# Shaping a nanobody against pyrimidine dimer DNA glycosylase

The starting design is a nanobody that sits against a helix of pyrimidine dimer DNA glycosylase and the long loop that follows it. All structures and binding outcomes here are computational estimates, and none has been measured.

Target sequence: MRLWHEDLITRLPRMQLLGQHRECCALRGKGWGKPHATVNYVFHYSPYKLFQYHQRIIEEMKRRGYKPAKEWESPLYRGNHCSSYESLETVPLTVPIYPEHNEDYLRECLNNLKAKNVLIEL

Starting nanobody: EVQVVESGGGLVQPGGSLRLSCAASGFSSGVEIHFMGWYRQAPGNQHERVAIINSDGETSYPDSVKGRFTISRDNAKNTGYLQMNSLKSEDTAVYYCAALLLLRLWRKYWGQGTQVTVSS

Folding the sequences together gives this model.
């Protein structure tokens, strides 16, 4: 499990895009169990940052004609099996949303995708 | 103070119709309602979402009401509506409206509920 570098979102193949949506849903809720080293940094920030990243995924899904559940457009929603936040403060949108999404991480993501026979040119 | 107030509940026969209204107030005219939603709770059951509508007018319904219920909103009046057609006894519940707003922080504001009873 990983968050693809945010600059890759509009270029991801269908499988990686839809998979990323499911992974964002899990991370906003209880997850799938054990922490993954590749996403631990996500939990060191406000959950509003994950919401910001997830909306980029949802926006791209909608652009391609997919219909993700509308509840995920609420920053308070955490899935059917996790209590919603009662309230949530905004944080400023930064570029990148996560500072870990730097050039080295972009290169790491491209190499990982290449190992899966997915080649993305920027 | 933010207030959300439902109206339009009542007793109807199976196959009948009702229209619920949800008025949100107590915030400045520059604040946009991000979502409005209708939820219901029957005795002994958990809360069930029956409709949501976002600020662009996009809607979502569960299969249990799809095709029978229609949510709409009037952004100028900060009011949402739930048109309920072809009502069944299973639709009997207290219906709650909720509005998602960003004031100082994101929060969902709930009404007190309105009873809908579908019975011969």
């Amino acid at each position: 499990m990983r968050l693809w570098h945010e600059d890759l979102i509009t270029r991801l193949p269908r499988m990686q895009l839809l998979g990323q949506h499911r992974e964002c849903c899990a991370l906003r809720g209880k997850g799938w169990g054990k922490p993954h080293a590749t996403v631990n940094y996500v939990f060191h920030y406000s959950p509003y940052k994950l919401f910001q990243y997830h909306q980029r995924i949802i926006e791209e899904m909608k652009r391609r004609g997919y219909k993700p559940a509308k509840e995920w457009e609420s920053p308070l929603y955490r899935g059917n099996h996790c209590s919603s936040y009662e309230s949530l403060e905004t944080v400023p949108l930064t570029v990148p949303i996560y500072p870990e999404h730097n050039e080295d991480y972009l290169r790491e993501c491209l190499n990982n995708l290449k190992a899966k026979n997915v080649l993305i040119e920027l | 103070e933010v207030q959300v107030v439902e109206s339009g509940g009542g007793l109807v026969q199976p196959g009948g119709s009702l229209r619920l209204s949800c008025a949100a107030s107590g915030f400045s005219s520059g604040v946009e309602i991000h979502f409005m939603g209708w939820y219901r709770q029957a005795p002994g059951n958990q809360h069930e979402r029956v409709a949501i509508i976002n600020s662009d007018g996009e809607t979502s319904y569960p299969d249990s009401v799809k095709g029978r219920f229609t949510i709409s909103r009037d952004n100028a009046k900060n009011t949402g509506y739930l048109q309920m057609n072809s009502l069944k006894s299973e639709d009997t519940a207290v219906y709650y409206c909720a509005a998602l707003l960003l004031l100082r922080l994101w929060r969902k504001y709930w009404g007190q509920g309105t009873q809908v009873t579908v019975s011969s």

Residues are numbered sequentially along each chain, without an antibody numbering scheme. Target residues are labelled as such, and all others belong to the nanobody.

At the helix, I52 of CDR2 rests against target K70 and E71. Nearby, E58 forms salt bridges with target K62 and K70, and framework R49 forms one with target E71. In CDR1, F35 covers target E73 and S74, while H34 hydrogen-bonds to the backbone of target E73. CDR3 follows the loop, where W106 lies against target P75 and L76 and makes a backbone hydrogen bond with target L88.

## The flanks of the binding loops

R104K+K108R, compared with the starting design, is predicted to enhance affinity. Neither residue at CDR3 position 104 holds a steady contact. K108 only grazes target L76 and E86, and arginine extends this light contact to target S84. Its broader charged group may help, although the two substitutions are not tested separately. Both enter the working design, the best so far and the base for each new design.

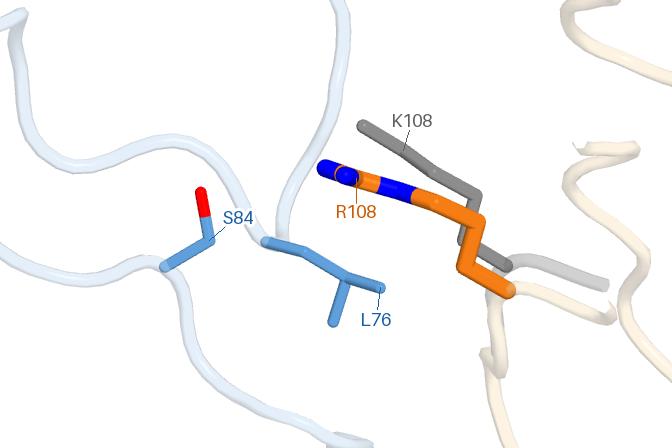
K108R beside target L76 and S84, with the old side chain in gray, the new one in orange and target residues in blue. These views use one predicted model apiece and draw its polar contacts as dashes; the discussion ignores those that don't recur across predictions.

Following D56K+L105K, the nanobody is expected to bind more strongly. Position 56 in CDR2 has no steady partner before or after. In CDR3, lysine keeps the contacts of L105 with target S87 and E89 and adds a hydrogen bond to that serine. A more positive binder may suit this glutamate-rich surface, but neither substitution can take the credit alone. Both are carried forward.

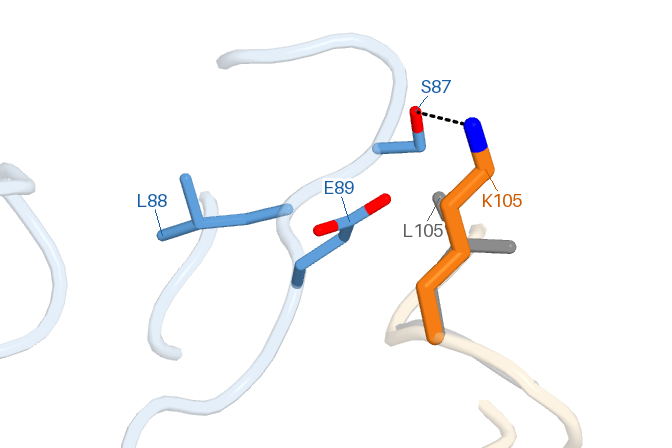
L105K beside target S87, L88 and E89.

## The helix face and the adjoining loop

F35L+I52H likely disfavors complex formation, according to the prediction. In the working design, F35 touches target K70, E73 and S74, whereas leucine reaches only target K70. Histidine keeps the contact of I52 with target E71 and adds target K70. Reduced coverage of the helix end is a plausible cost, and the pair is dropped.

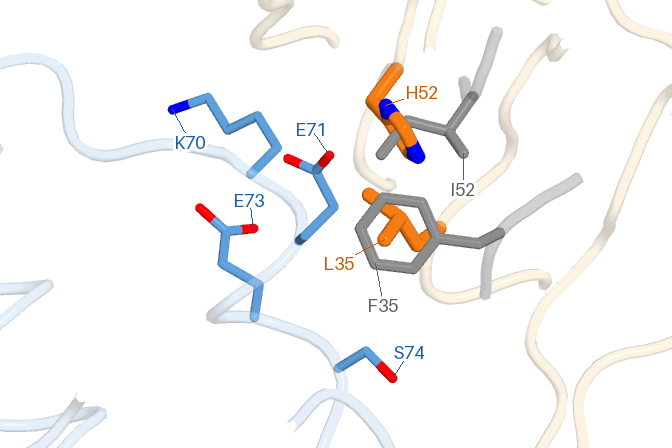
F35L+I52H among target K70, E71, E73 and S74.

Under L102N, the modelled interface becomes weaker. Leucine in CDR3 rests against target T90, and asparagine replaces this contact with a hydrogen bond, while K105 loses its bond to target S87. A polar group must shed water to bind, so the new bond may not repay the lost nonpolar contact. L102 stays.

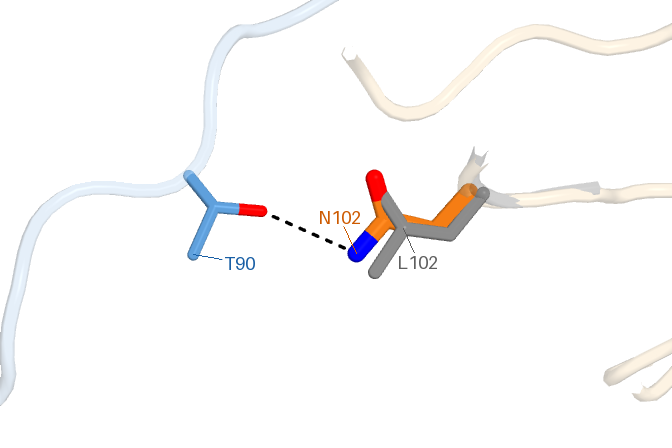
L102N next to target T90.

Predicted binding after F35W+W106V is far worse than that of the working design. There, W106 nestles against target Y48, P75 and L76 and hydrogen-bonds to that tyrosine. The variant has no reliable pose, so its contacts are unknown. Valine may leave a gap at 106, tryptophan may crowd the helix at 35, or both. Neither is kept.

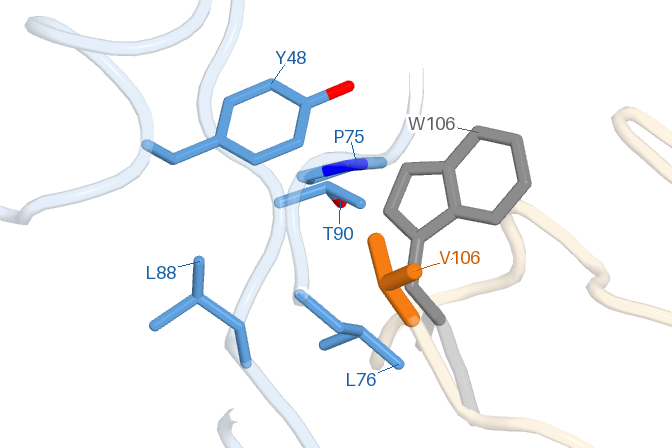
W106V with target Y48, P75, L76, L88 and T90.

I52V seems to diminish computed affinity. Both side chains touch target E71, and neighbors even gain contacts, including a hydrogen bond from N54 to target E73. The contacts therefore do not explain the loss, and isoleucine is retained.

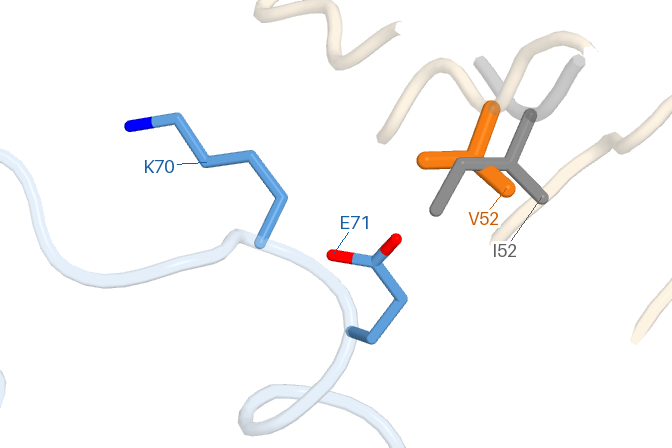
I52V beside target K70 and E71.

H34D+W106H is predicted to reduce affinity sharply relative to the working design. H34 had bonded to the backbone of target E73, and W106 had lain against target Y48, P75 and L76, but the variant cannot be placed with confidence. Aspartate brings negative charge near a glutamate, and histidine offers less nonpolar surface than tryptophan. Either could be costly, and both are discarded.

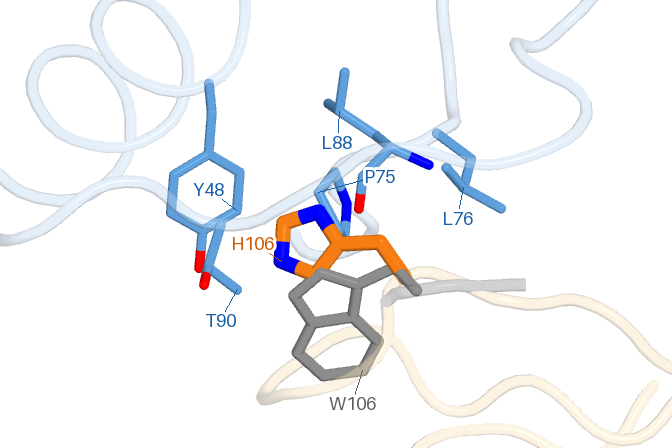
W106H, laid onto the earlier design's pose, with target Y48, P75, L76, L88 and T90.

Following F35K, the nanobody is expected to bind much more weakly. The ring that covered target K70, E73 and S74 becomes a flexible, charged chain, and no dependable pose emerges. This single substitution suggests that a charge complementary to the nearby glutamates cannot replace the ring's flat surface. F35 remains.

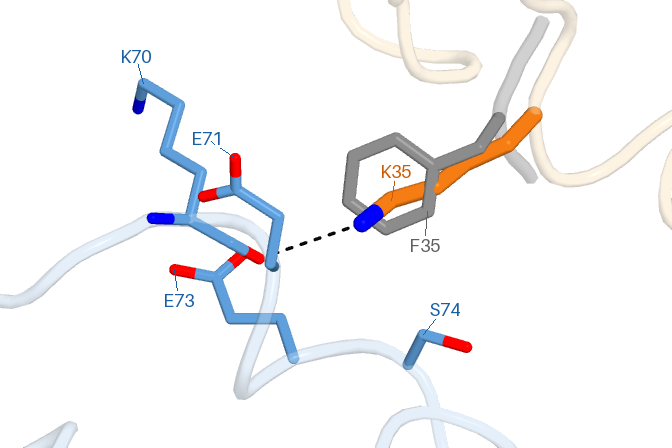
F35K among target K70, E71, E73 and S74.

## CDR3 along the target loop

L100F is predicted to disfavor complex formation strongly. Leucine fits against target S74 and L76, whereas the phenylalanine variant has no well-defined placement. There may be too little room here for a rigid ring, and the substitution is dropped.

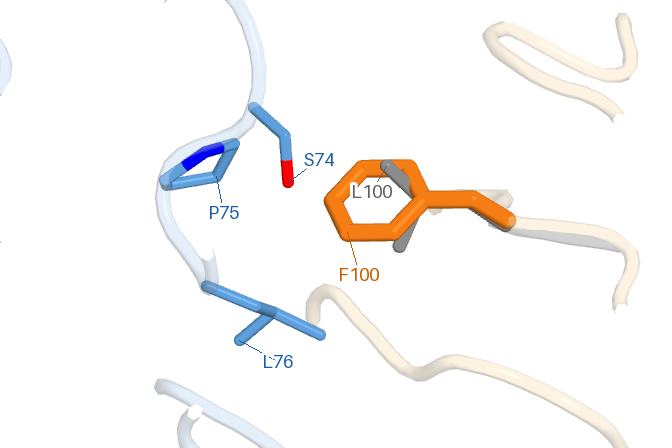
L100F beside target S74, P75 and L76.

Under L102T, the computed interface becomes much weaker. The shorter threonine only brushes target T90, where leucine made firm contact. R107 gains a contact with target S87, but H34 loses its bond to the target backbone. Together with L102N, this suggests that position 102 needs nonpolar reach, and leucine stays.

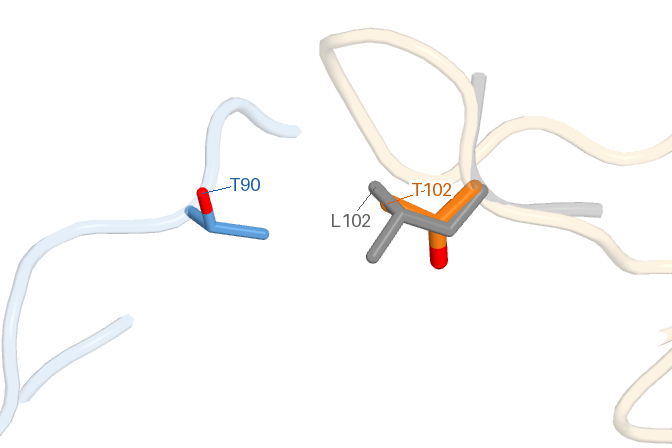
L102T next to target T90.

Modelled binding after T59V+W106Y is far worse than that of the working design. Position 59 only skims target K70 in either form. Tyrosine at 106 keeps the backbone bond with target L88 and touches target Y48, P75 and T90, but loses the contact with target L76 and the hydrogen bond to target Y48. The H34 bond also disappears. These changes point toward position 106 without excluding T59V, and neither is adopted.

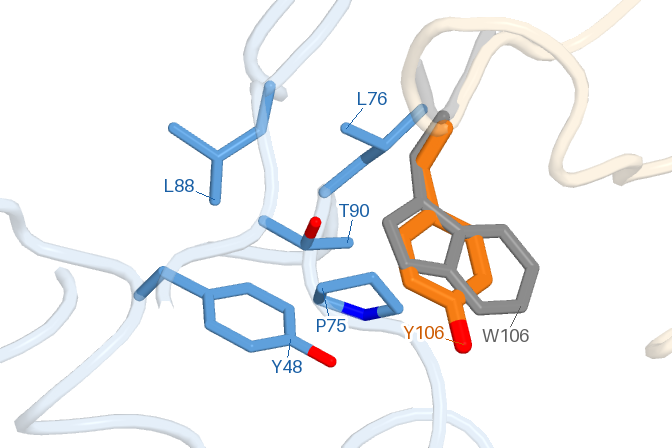
W106Y with target Y48, P75, L76, L88 and T90.

K104R+K105L seems to leave predicted affinity intact. Both substitutions restore starting residues. Position 104 still has no steady partner, and leucine at 105 lies against target S87 and E89 without lysine's hydrogen bond. By inference, the earlier gains may owe more to K108R and D56K, which are still present. The working design keeps K104 and K105.

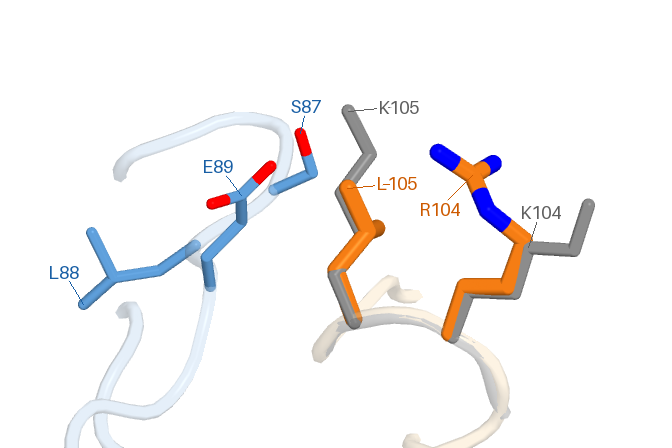
K104R+K105L, shown with target S87, L88 and E89.

## The aromatic contacts and CDR2

F35W+I52Y, compared with the working design, is predicted to reduce affinity greatly. F35 and I52 together cover target K70, E71, E73 and S74, and both replacements are bulkier. Crowding is a reasonable guess, but no trustworthy pose is available to support it. The pair is set aside.

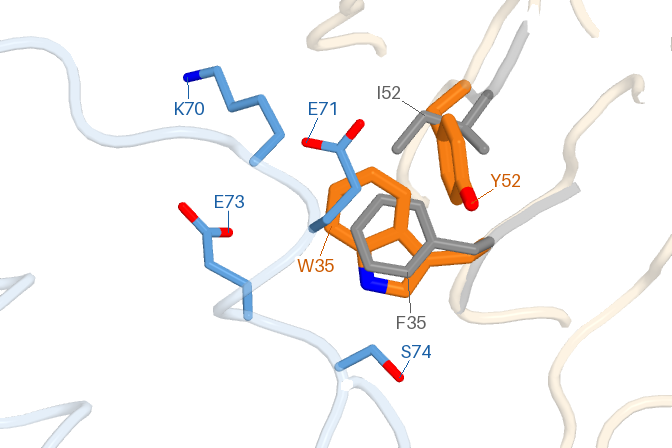
F35W+I52Y among target K70, E71, E73 and S74.

Following F35H+W106F, the nanobody is expected to bind far more weakly. Of the partners of F35, histidine retains only target E73. Phenylalanine preserves the packing and backbone bond of W106 and adds target T90, but cannot hydrogen-bond to target Y48. The H34 bond is lost too, despite gains elsewhere along the helix. Aromatic character at both positions is apparently not enough, and neither substitution is kept.

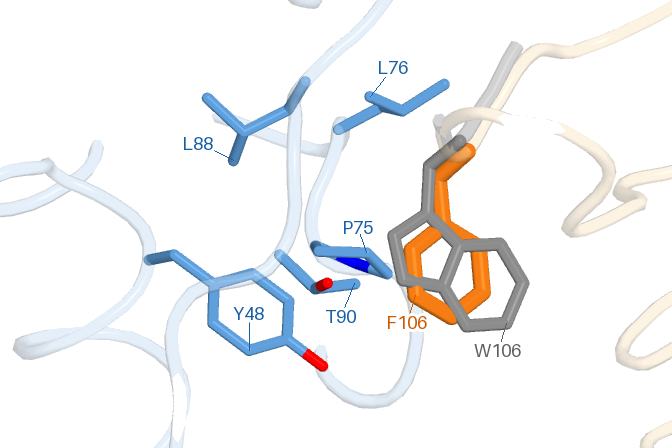
W106F with target Y48, P75, L76, L88 and T90.

In the calculation, E58Q+L102K heavily disfavors complex formation. Glutamine removes the charge behind the salt bridge to target K70, though it should also ease repulsion from target E73. Lysine puts a charge where leucine met target T90. The pose is too uncertain to show which matters, and both are dropped.

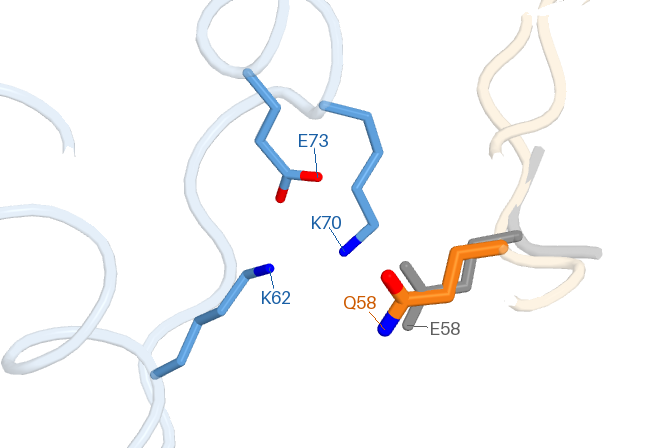
E58Q near target K62, K70 and E73.

Under W106L, the predicted interface becomes far weaker. Leucine is nonpolar, but lacks both the broad ring that met target Y48, P75 and L76 and its hydrogen-bonding nitrogen. No reliable pose results. This design isolates position 106 and supports a need for tryptophan, which is retained.

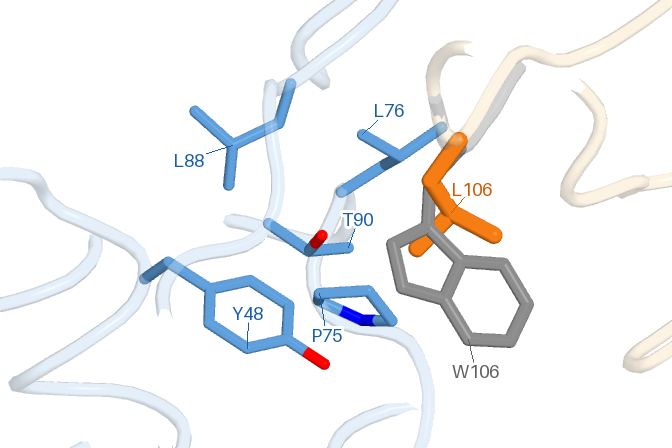
W106L with target Y48, P75, L76, L88 and T90.

## Around target S74

Computed binding after L100E is better than that of the working design. Glutamate maintains leucine's contact with target L76 and turns the contact with target S74 into a hydrogen bond. Elsewhere, R49 gains a bond to target N80 and N54 one to target E73, while H34 and K105 lose theirs. A flexible chain with a polar tip may suit this mixed surface better than leucine or a bulky ring. L100E joins the working design.

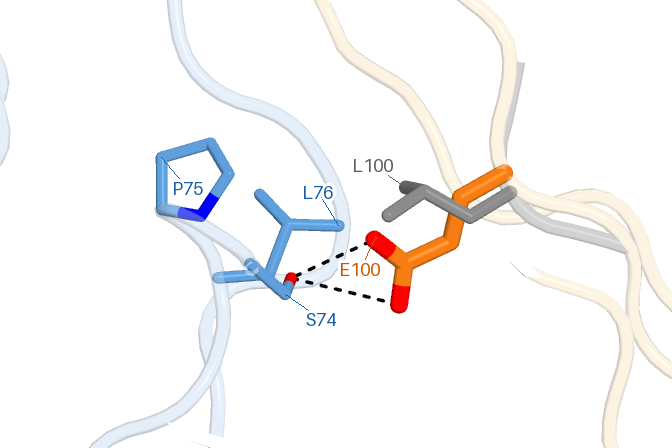
L100E beside target S74, P75 and L76.

F35S seems to diminish modelled affinity severely. Phenylalanine lies over target E73 and S74, whereas serine holds no steady contact. H34 and E58 recover interactions, but I52 and S60 lose theirs with target E71, and R49 loses its bond to target N80. The ring may therefore help seat its neighbors, and it stays.

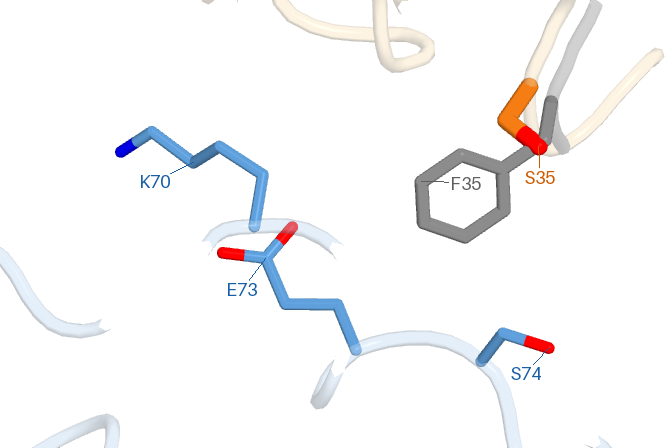
F35S with target K70, E73 and S74.

## The interface as a whole

The best design is D56K+L100E+R104K+L105K+K108R, which is predicted to bind far better than the starting nanobody.

Final nanobody: EVQVVESGGGLVQPGGSLRLSCAASGFSSGVEIHFMGWYRQAPGNQHERVAIINSKGETSYPDSVKGRFTISRDNAKNTGYLQMNSLKSEDTAVYYCAAELLLKKWRRYWGQGTQVTVSS

In its confidently modelled interface, R108 rests on target L76, hydrogen-bonds to target S84, and meets target E86 through both a salt bridge and a backbone hydrogen bond. Framework W110 also bonds to target E86. K56 lies near the like-charged target K62, so its contacts explain no benefit.

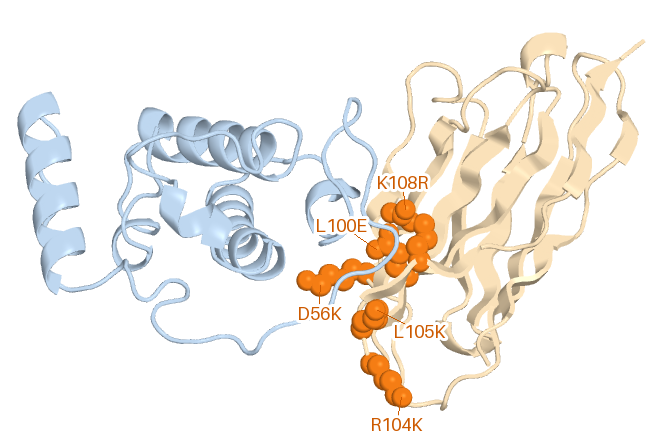
The final complex, with the target in pale blue, the nanobody in pale orange and side chains that differ from the start as orange spheres.

The predictions favor two specific aromatic anchors: phenylalanine at 35 over the end of the target helix, and tryptophan at 106 against target P75 and L76. Around them, they favor isoleucine at 52, leucine at 102 and a flexible, hydrogen-bonding glutamate at 100. Arginine at 108 and glutamate at 58 supply complementary charges, although each is tested only alongside another substitution. Positions 104 and 105 appear more tolerant. The predictions argue against replacing either anchor, shortening the side chain at 52, placing a bulky ring at 100, or making 102 polar.